Interviewer: The target is a DUF721 domain-containing protein from Bacteroidales.

Its sequence is: MSDHNTKSLGEAIRAFIEAMKWTDNFNQASIISDWEKIVGRDIAMSTTEIRFMKGVLTISLNSATLRQELHMRRKSLLKHINDFYGNDLVKEIRLK

The starting minibinder is: SVQEKVLEATLEKIEEALENGPETILDEEVVEELFEEISEAVDEIVDEELEGEENPNQVKNVKKFKEFFGEFVLPPLIELVKEALAN

Co-folded model of the target and the binder:
């Protein structure tokens, strides 16, 4: 294999990683935009921050009771969000 | 998912273009062919994903993703490829 092909493959991989980061930003914006429709007004009003990266959705809440309730039902919440989009967008939910 | 398929197809086309060497990407016609090949692959993936799909949120998200990818991801990605080939 030539040195040129090795360098070019490395740059293609770097470009792919950047495209994955931009895709994460797109998905985060989509979830934020749809959040109240997905989880309802009460949960949306208690949500202080939403982060999404590499399949991990991190939801920050200002209610300890709600956080504990959602934590107990994380699998159901994950399925509900993914059903909203019709695909396996979210791999893991973290609550703060 | 459609996003993973689009990203993988894009990488495949870029790898193919890079393996052909600098001469294949040096002029505007070759760069436009790369754009067209990726765009056609994306269209096919999106059309297949949307075929028979009844979930309106998935349809909306897939169409928004296609628009986002073509407007904001693909152009700077191709510029990165051009810079890599120029060096």
């Amino acid at each position: 294999m030539s040195d040129h092909n090795t360098k070019s493959l490395g740059e293609a991989i770097r470009a792919f990683i950047e495209a994955m980061k931009w895709t994460d930003n797109f998905n985060q914006a989509s979830i934020i935009s749809d959040w109240e429709k997905i989880v309802g007004r009460d949960i949306a009003m208690s949500t202080t921050e939403i982060r999404f990266m590499k399949g991990v959705l991190t939801i920050s809440l200002n209610s300890a009771t709600l956080r504990q309730e959602l934590h107990m039902r994380r699998k159901s919440l994950l399925k509900h969000i993914n059903d909203f989009y019709g695909n396996d967008l979210v791999k893991e939910i973290r609550l703060k | 998912s459609v996003q993973e398929k689009v990203l993988e197809a894009t990488l495949e086309k870029i790898e193919e273009a890079l393996e052909n060497g600098p001469e294949t990407i040096l002029d505007e016609e070759v760069v436009e062919e790369l754009f067209e090949e990726i765009s056609e692959a994306v269209d096919e993936i999106v059309d297949e994903e949307l075929e028979g799909e009844e979930n309106p949120n998935q349809v909306k998200n897939v169409k928004k993703f296609k628009e986002f990818f073509g407007e904001f991801v693909l152009p700077p990605l191709i510029e990165l490829v051009k810079e890599a080939l120029a060096n």

Designer: Every structure and outcome here comes from prediction rather than measurement.

Interviewer: Real talk, is p.Asn57Tyr in the binder bad news for binding?

Designer: Yes, predicted binding suffers. Asn57, in binder helix 4, rests against target Phe84 and hydrogen-bonds to its backbone. With tyrosine, the binder cannot be placed reliably. The ring may be too bulky to reproduce that short polar contact, so the starting design remains the baseline.

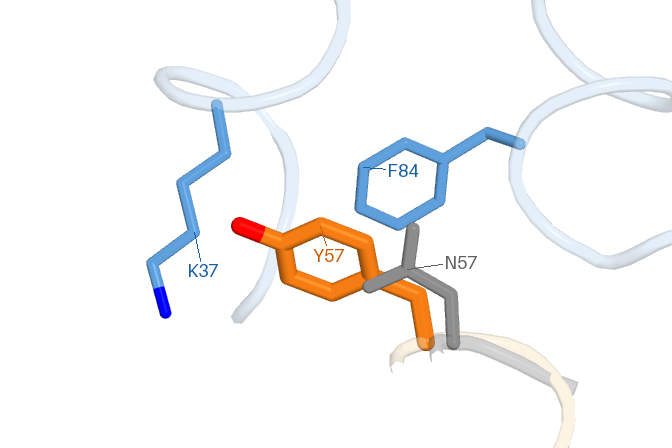
Binder p.Asn57Tyr near target Lys37 and Phe84, with the old side chain gray, the new one orange and target residues blue. The close-ups each come from a single predicted structure, whose polar contacts are dashed; the description keeps to bonds found in a majority of the models.

Interviewer: Is the p.Phe65Trp variant worth pursuing for binding?

Designer: No, it is predicted to bind worse. Phe65, also in helix 4, lies against target Thr23 and Phe26. Tryptophan leaves the binding arrangement uncertain, perhaps because its double ring suits that space less well. Phenylalanine stays.

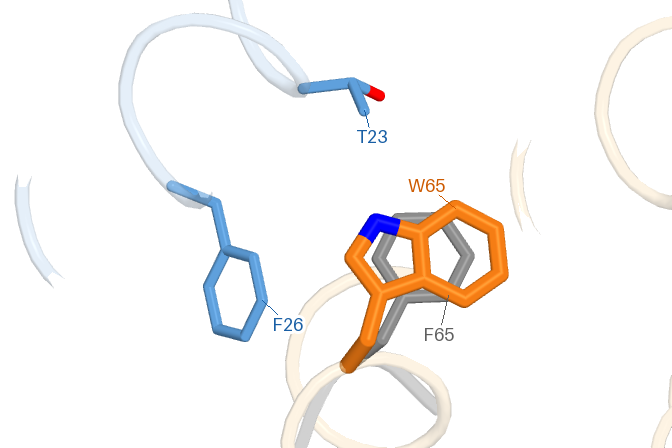
Binder p.Phe65Trp beside target Thr23 and Phe26.

Interviewer: True or false: p.Pro76Ala strengthens binding to the target.

Designer: True, predicted binding improves. Both residues touch target Trp22 from helix 4. Binder Leu77 now reaches Trp22 too, while binder Leu80 loses target Ala15. Proline lacks the backbone hydrogen that helices use for bonding, so alanine may allow a more regular helix while staying small. This design becomes the baseline.

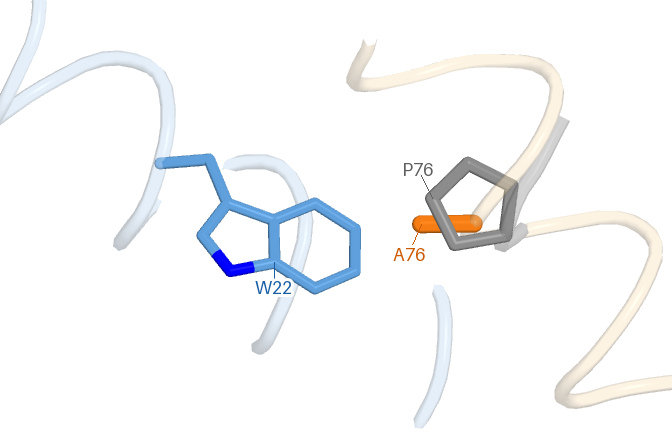
Binder p.Pro76Ala beside target Trp22.

Interviewer: Is p.Leu11Asp bad news for binding?

Designer: Yes, computed binding suffers badly. Leu11, in binder helix 1, covers target Ala12 and Phe16, whereas aspartate yields no dependable arrangement. Burying a negative charge against those nonpolar groups probably strips away its water with nothing in return. Leucine is kept.

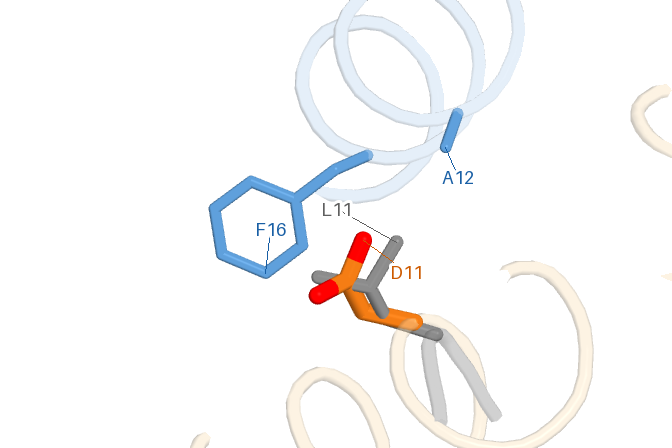
Binder p.Leu11Asp with target Ala12 and Phe16.

Interviewer: Is p.Ala76Ile worth pursuing?

Designer: No, it is expected to bind worse than the baseline. Alanine fits against target Trp22, but with isoleucine the binder's placement is unclear. Since alanine also beats proline, I infer that this position prefers a small residue that readily forms a helix. Ala76 stays.

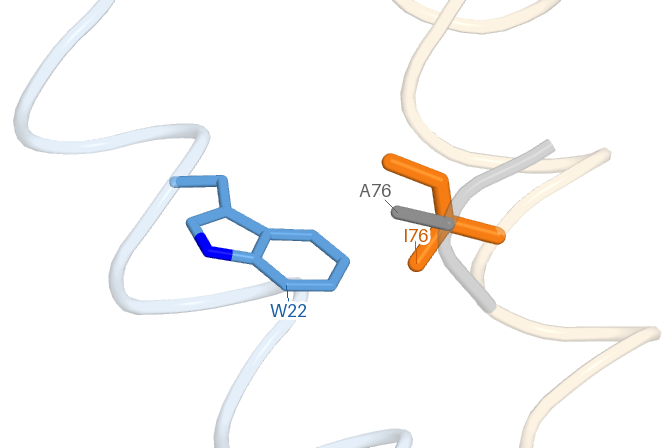
Binder p.Ala76Ile next to target Trp22.

Interviewer: True or false: p.Phe65Tyr strengthens binding.

Designer: True, predicted binding improves greatly. In this baseline, phenylalanine contacts only target Phe26. Tyrosine keeps that contact, leans against target Thr23 and hydrogen-bonds to it. Elsewhere, binder Glu15 meets target Leu9, and binder Leu77 leaves target Trp22. The hydroxyl seems to supply a polar partner without tryptophan's bulk. This is the new baseline.

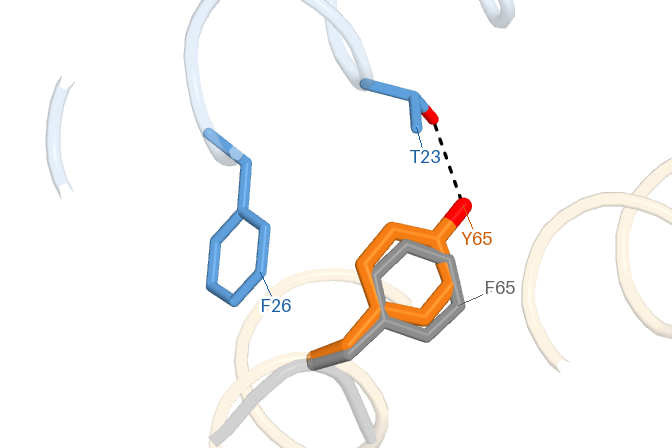
Binder p.Phe65Tyr with target Thr23 and Phe26.

Interviewer: Real talk, does p.Asn61Asp spell trouble for binding?

Designer: Yes, modelled binding falls sharply. Asn61, in helix 4, hydrogen-bonds to target Ser30, and the aspartate design has no trustworthy placement. Aspartate is similar in shape, but its side chain cannot donate a hydrogen bond and carries a negative charge. Either difference could matter. Asparagine remains.

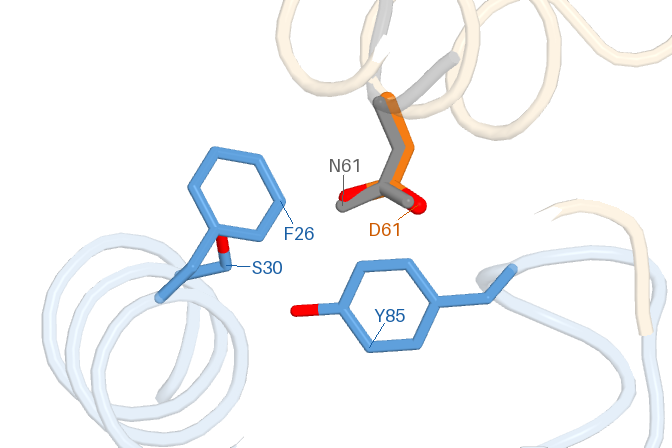
Binder p.Asn61Asp among target Phe26, Ser30 and Tyr85.

Interviewer: Is the p.Gln3Asn variant worth following up?

Designer: No, it is predicted to bind far worse. From helix 1, Gln3 touches target Thr23 and hydrogen-bonds to target Asn27. With asparagine, the complex is too uncertain to read. The amide survives on a shorter side chain, which suggests that reach matters here. The baseline keeps glutamine.

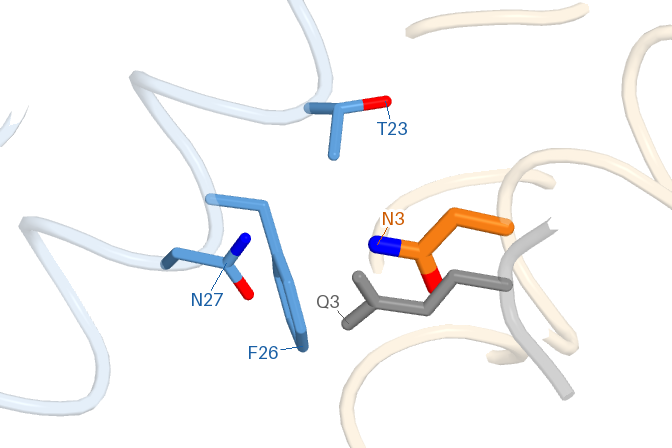
Binder p.Gln3Asn near target Thr23, Phe26 and Asn27.

Interviewer: True or false: p.Tyr65Met strengthens binding.

Designer: False; computed binding gets much weaker. Tyrosine sits against target Thr23 and Phe26 and hydrogen-bonds to the threonine, while methionine gives no reliable binding geometry. It has neither the ring nor the hydroxyl, so hydrophobic character alone seems insufficient. Tyr65 stays.

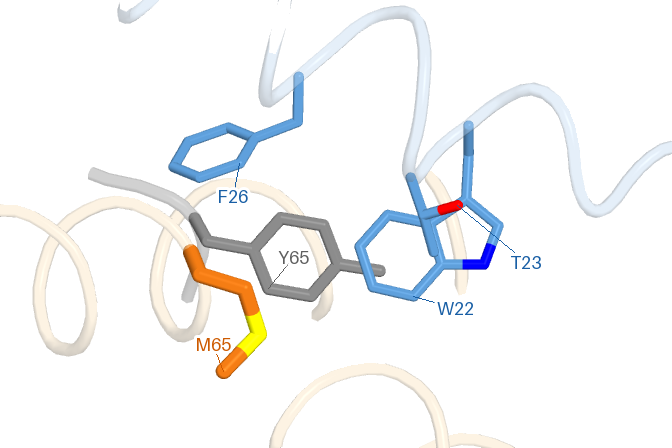
Binder p.Tyr65Met with target Trp22, Thr23 and Phe26.

Interviewer: And is p.Tyr65Trp bad news?

Designer: Yes, predicted binding suffers heavily. Tryptophan still touches target Thr23 and Phe26, but the hydrogen bond disappears. Binder Gln58 also trades its hydrogen bond to target Asn87 for contact with target Gly86. Taken together, the variants at position 65 point to the value of a ring with a well-placed hydroxyl, and tyrosine is retained.

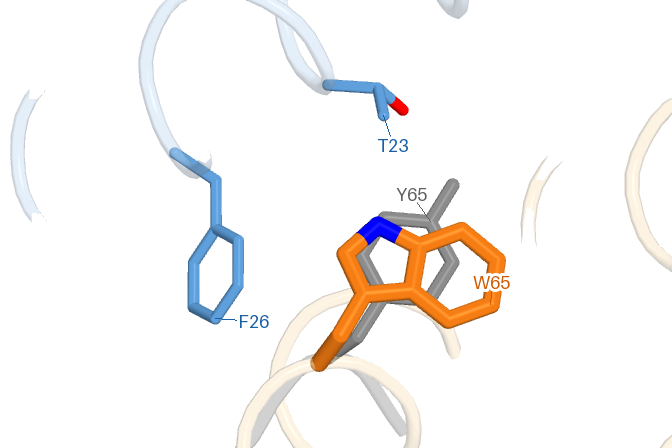
Binder p.Tyr65Trp beside target Thr23 and Phe26.

Interviewer: Is p.Leu7Ile worth pursuing?

Designer: Not for binding; the prediction is essentially unchanged. Leu7, in helix 1, contacts target Phe16, Ala19 and Met20, and isoleucine keeps all but Met20. Other contacts shuffle: binder Leu11 gains target Ala15, binder Leu77 gains target Trp22, binder Glu15 moves from target Leu9 to Ala12, and binder Val73 loses target Ala19. These changes may offset one another. The baseline keeps leucine.

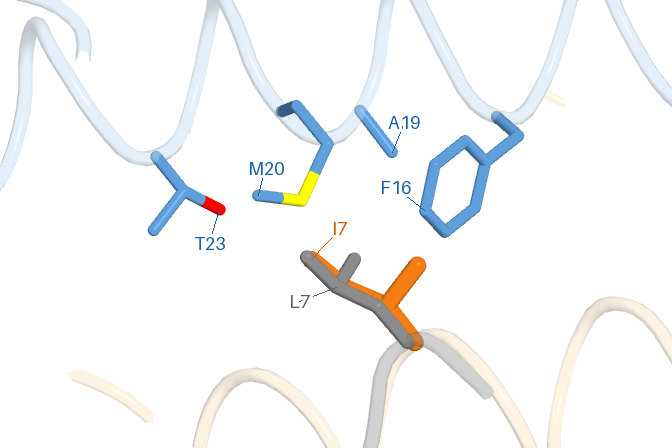
Binder p.Leu7Ile among target Phe16, Ala19, Met20 and Thr23.

Interviewer: True or false: p.Gln58Arg strengthens binding to the target.

Designer: True, modelled binding improves. Gln58, in helix 4, hydrogen-bonds to target Asn87. Arginine instead lies along target Tyr85 and Gly86 and bonds to the backbone of that loop glycine. Its long side chain plausibly supplies both packing surface and a hydrogen-bond donor at a useful distance. Arg58 joins the baseline.

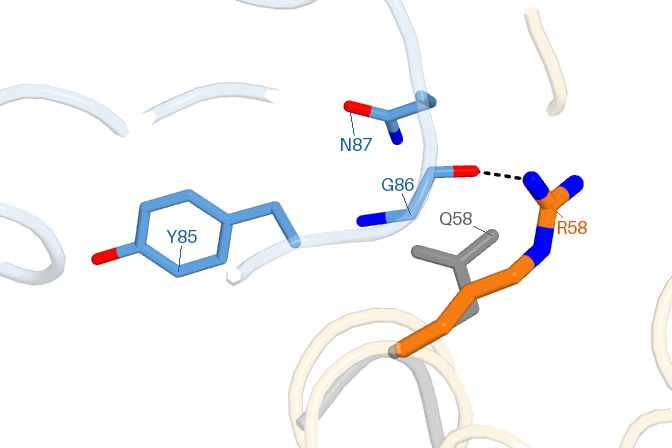
Binder p.Gln58Arg near target Tyr85, Gly86 and Asn87.

Interviewer: Real talk, is p.Leu80Ser bad news for binding?

Designer: Yes, predicted binding drops. Leu80, late in helix 4, spans target Ala15, Glu18 and Trp22, whereas serine offers only a hydrogen bond to Glu18. Binder Leu7 gains target Ala19, and binder Glu15 loses target Leu9. The new bond apparently cannot repay the loss of leucine's broad packing, so leucine stays.

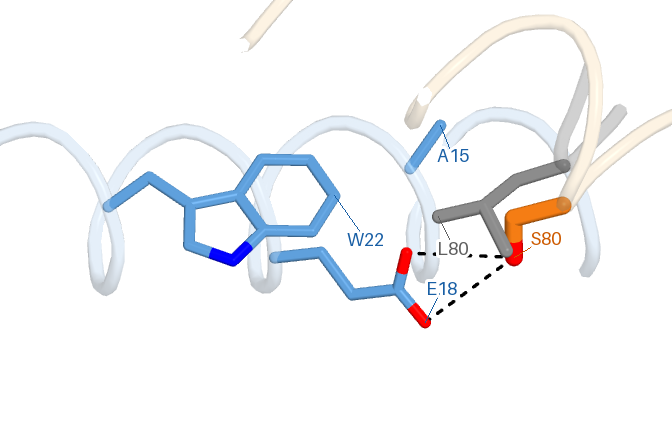
Binder p.Leu80Ser with target Ala15, Glu18 and Trp22.

Interviewer: Is the p.Lys64Val variant worth pursuing for binding?

Designer: No, it is expected to bind far worse. Both side chains touch target Phe26 from helix 4. Again, binder Leu7 gains target Ala19 while binder Glu15 loses target Leu9. These contacts don't explain so large a drop, though valine's shorter reach or weaker preference for helices might contribute. Lysine is kept.

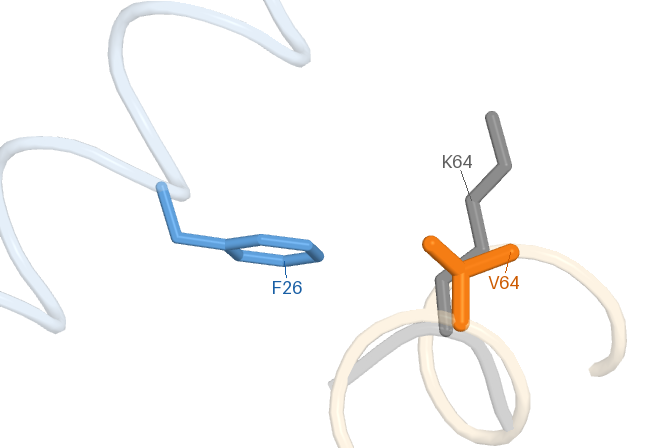
Binder p.Lys64Val beside target Phe26.

Interviewer: True or false: p.Ala84Glu strengthens binding.

Designer: False; predicted binding gets weaker. Ala84, near the end of helix 4, touches target Glu11. Glutamate keeps that contact and forms a salt bridge with target Arg14, but puts its negative charge close to that of Glu11. Binder Leu80 also loses target Trp22. Repulsion and lost packing may outweigh the bridge. Alanine remains.

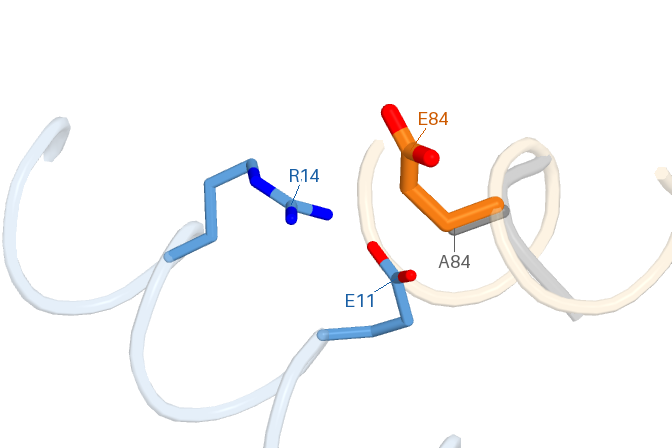
Binder p.Ala84Glu near target Glu11 and Arg14.

Interviewer: Is p.Leu77Ile bad news for binding?

Designer: Yes, computed binding suffers. Leucine contacts target Ala15 from helix 4, while isoleucine meets target Ala19 instead. Binder Leu7 loses target Met20, and binder Pro22 and Leu85 both lose target Ser8. Branching closer to the backbone may alter how the helices sit together. Leu77 stays.

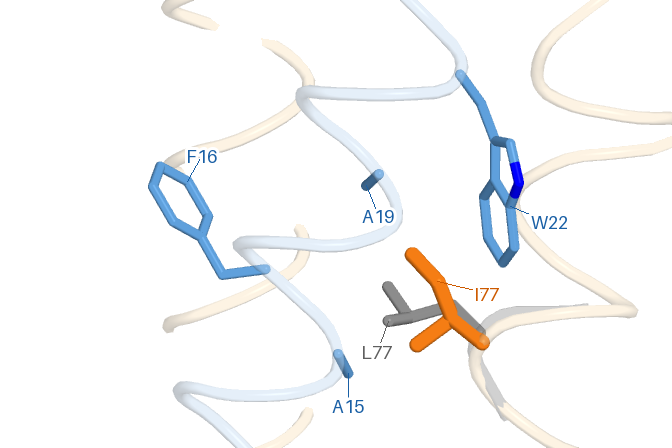
Binder p.Leu77Ile among target Ala15, Phe16, Ala19 and Trp22.

Interviewer: Is the p.Lys60Arg variant worth pursuing?

Designer: Yes, it is predicted to bind better. In this baseline, Lys60 of helix 4 sits near the like charge of target Lys37, without the salt bridge to target Asp34 that it has in the starting design. Arginine makes that bridge, though Lys37 remains close. Binder Asn61 also regains its hydrogen bond to target Ser30, while binder Pro22 loses target Ser8. Arginine's broad charged tip may reach the aspartate more easily. The mutation is carried forward.

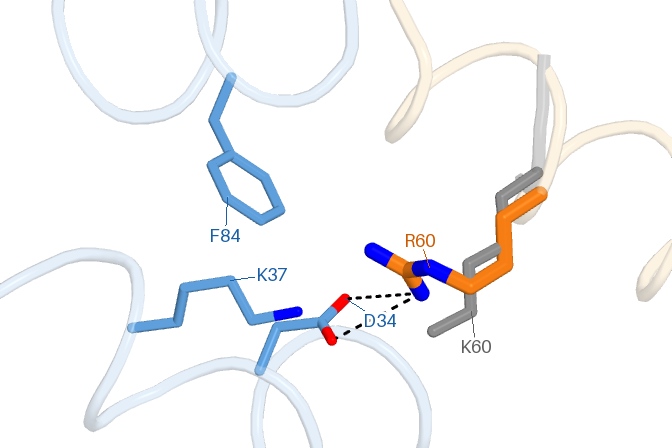
Binder p.Lys60Arg with target Asp34, Lys37 and Phe84.

Interviewer: Which design comes out best overall?

Designer: The one combining p.Gln58Arg, p.Lys60Arg, p.Phe65Tyr and p.Pro76Ala. It is predicted to bind far better than the starting design, and its interface is modelled with confidence.

Its sequence is: SVQEKVLEATLEKIEEALENGPETILDEEVVEELFEEISEAVDEIVDEELEGEENPNRVRNVKKYKEFFGEFVLPALIELVKEALAN

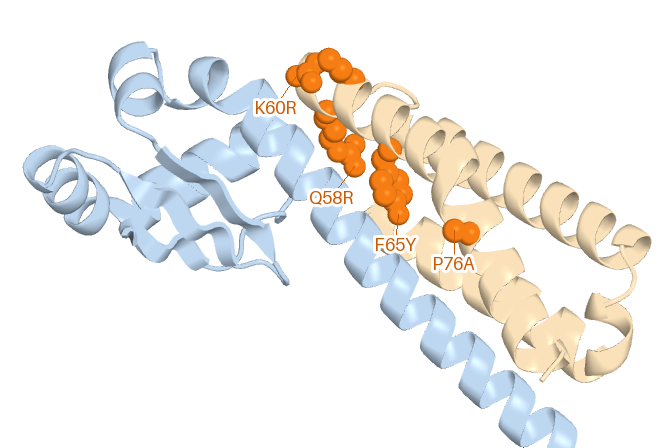
The whole final complex, with the target pale blue, the binder pale orange and the side chains that differ from the start as orange spheres.

Interviewer: So what does this target want from a binder?

Designer: The predictions favor nonpolar cover for the target's helical surface around Ala12, Ala15, Phe16, Ala19 and Trp22. On the binder, that means leucine at 11, 77 and 80, leucine or isoleucine at 7, and a small alanine at 76. Beside target Phe26, they favor the binder's long Lys64 and its Tyr65, whose hydroxyl reaches target Thr23. Binder Phe68, Phe72 and Val73 also gather around target Trp22, though no mutation tests them.

Around that core, the predictions favor polar groups with suitable reach: binder Gln3 for target Asn27, binder Asn57 for target Phe84, and binder Asn61 for target Ser30. Arginine suits binder position 58, by the backbone of target Gly86, and position 60, opposite target Asp34.

They argue against acidic residues at binder positions 11, 61 and 84, a bulky ring at 57, shorter side chains at 3 and 80, and losing the hydroxyl at 65. They also disfavor proline at 76, and side chains that branch next to the backbone at 64, 76 and 77. An added hydrogen bond or salt bridge may not help predicted binding if it costs packing or brings like charges together.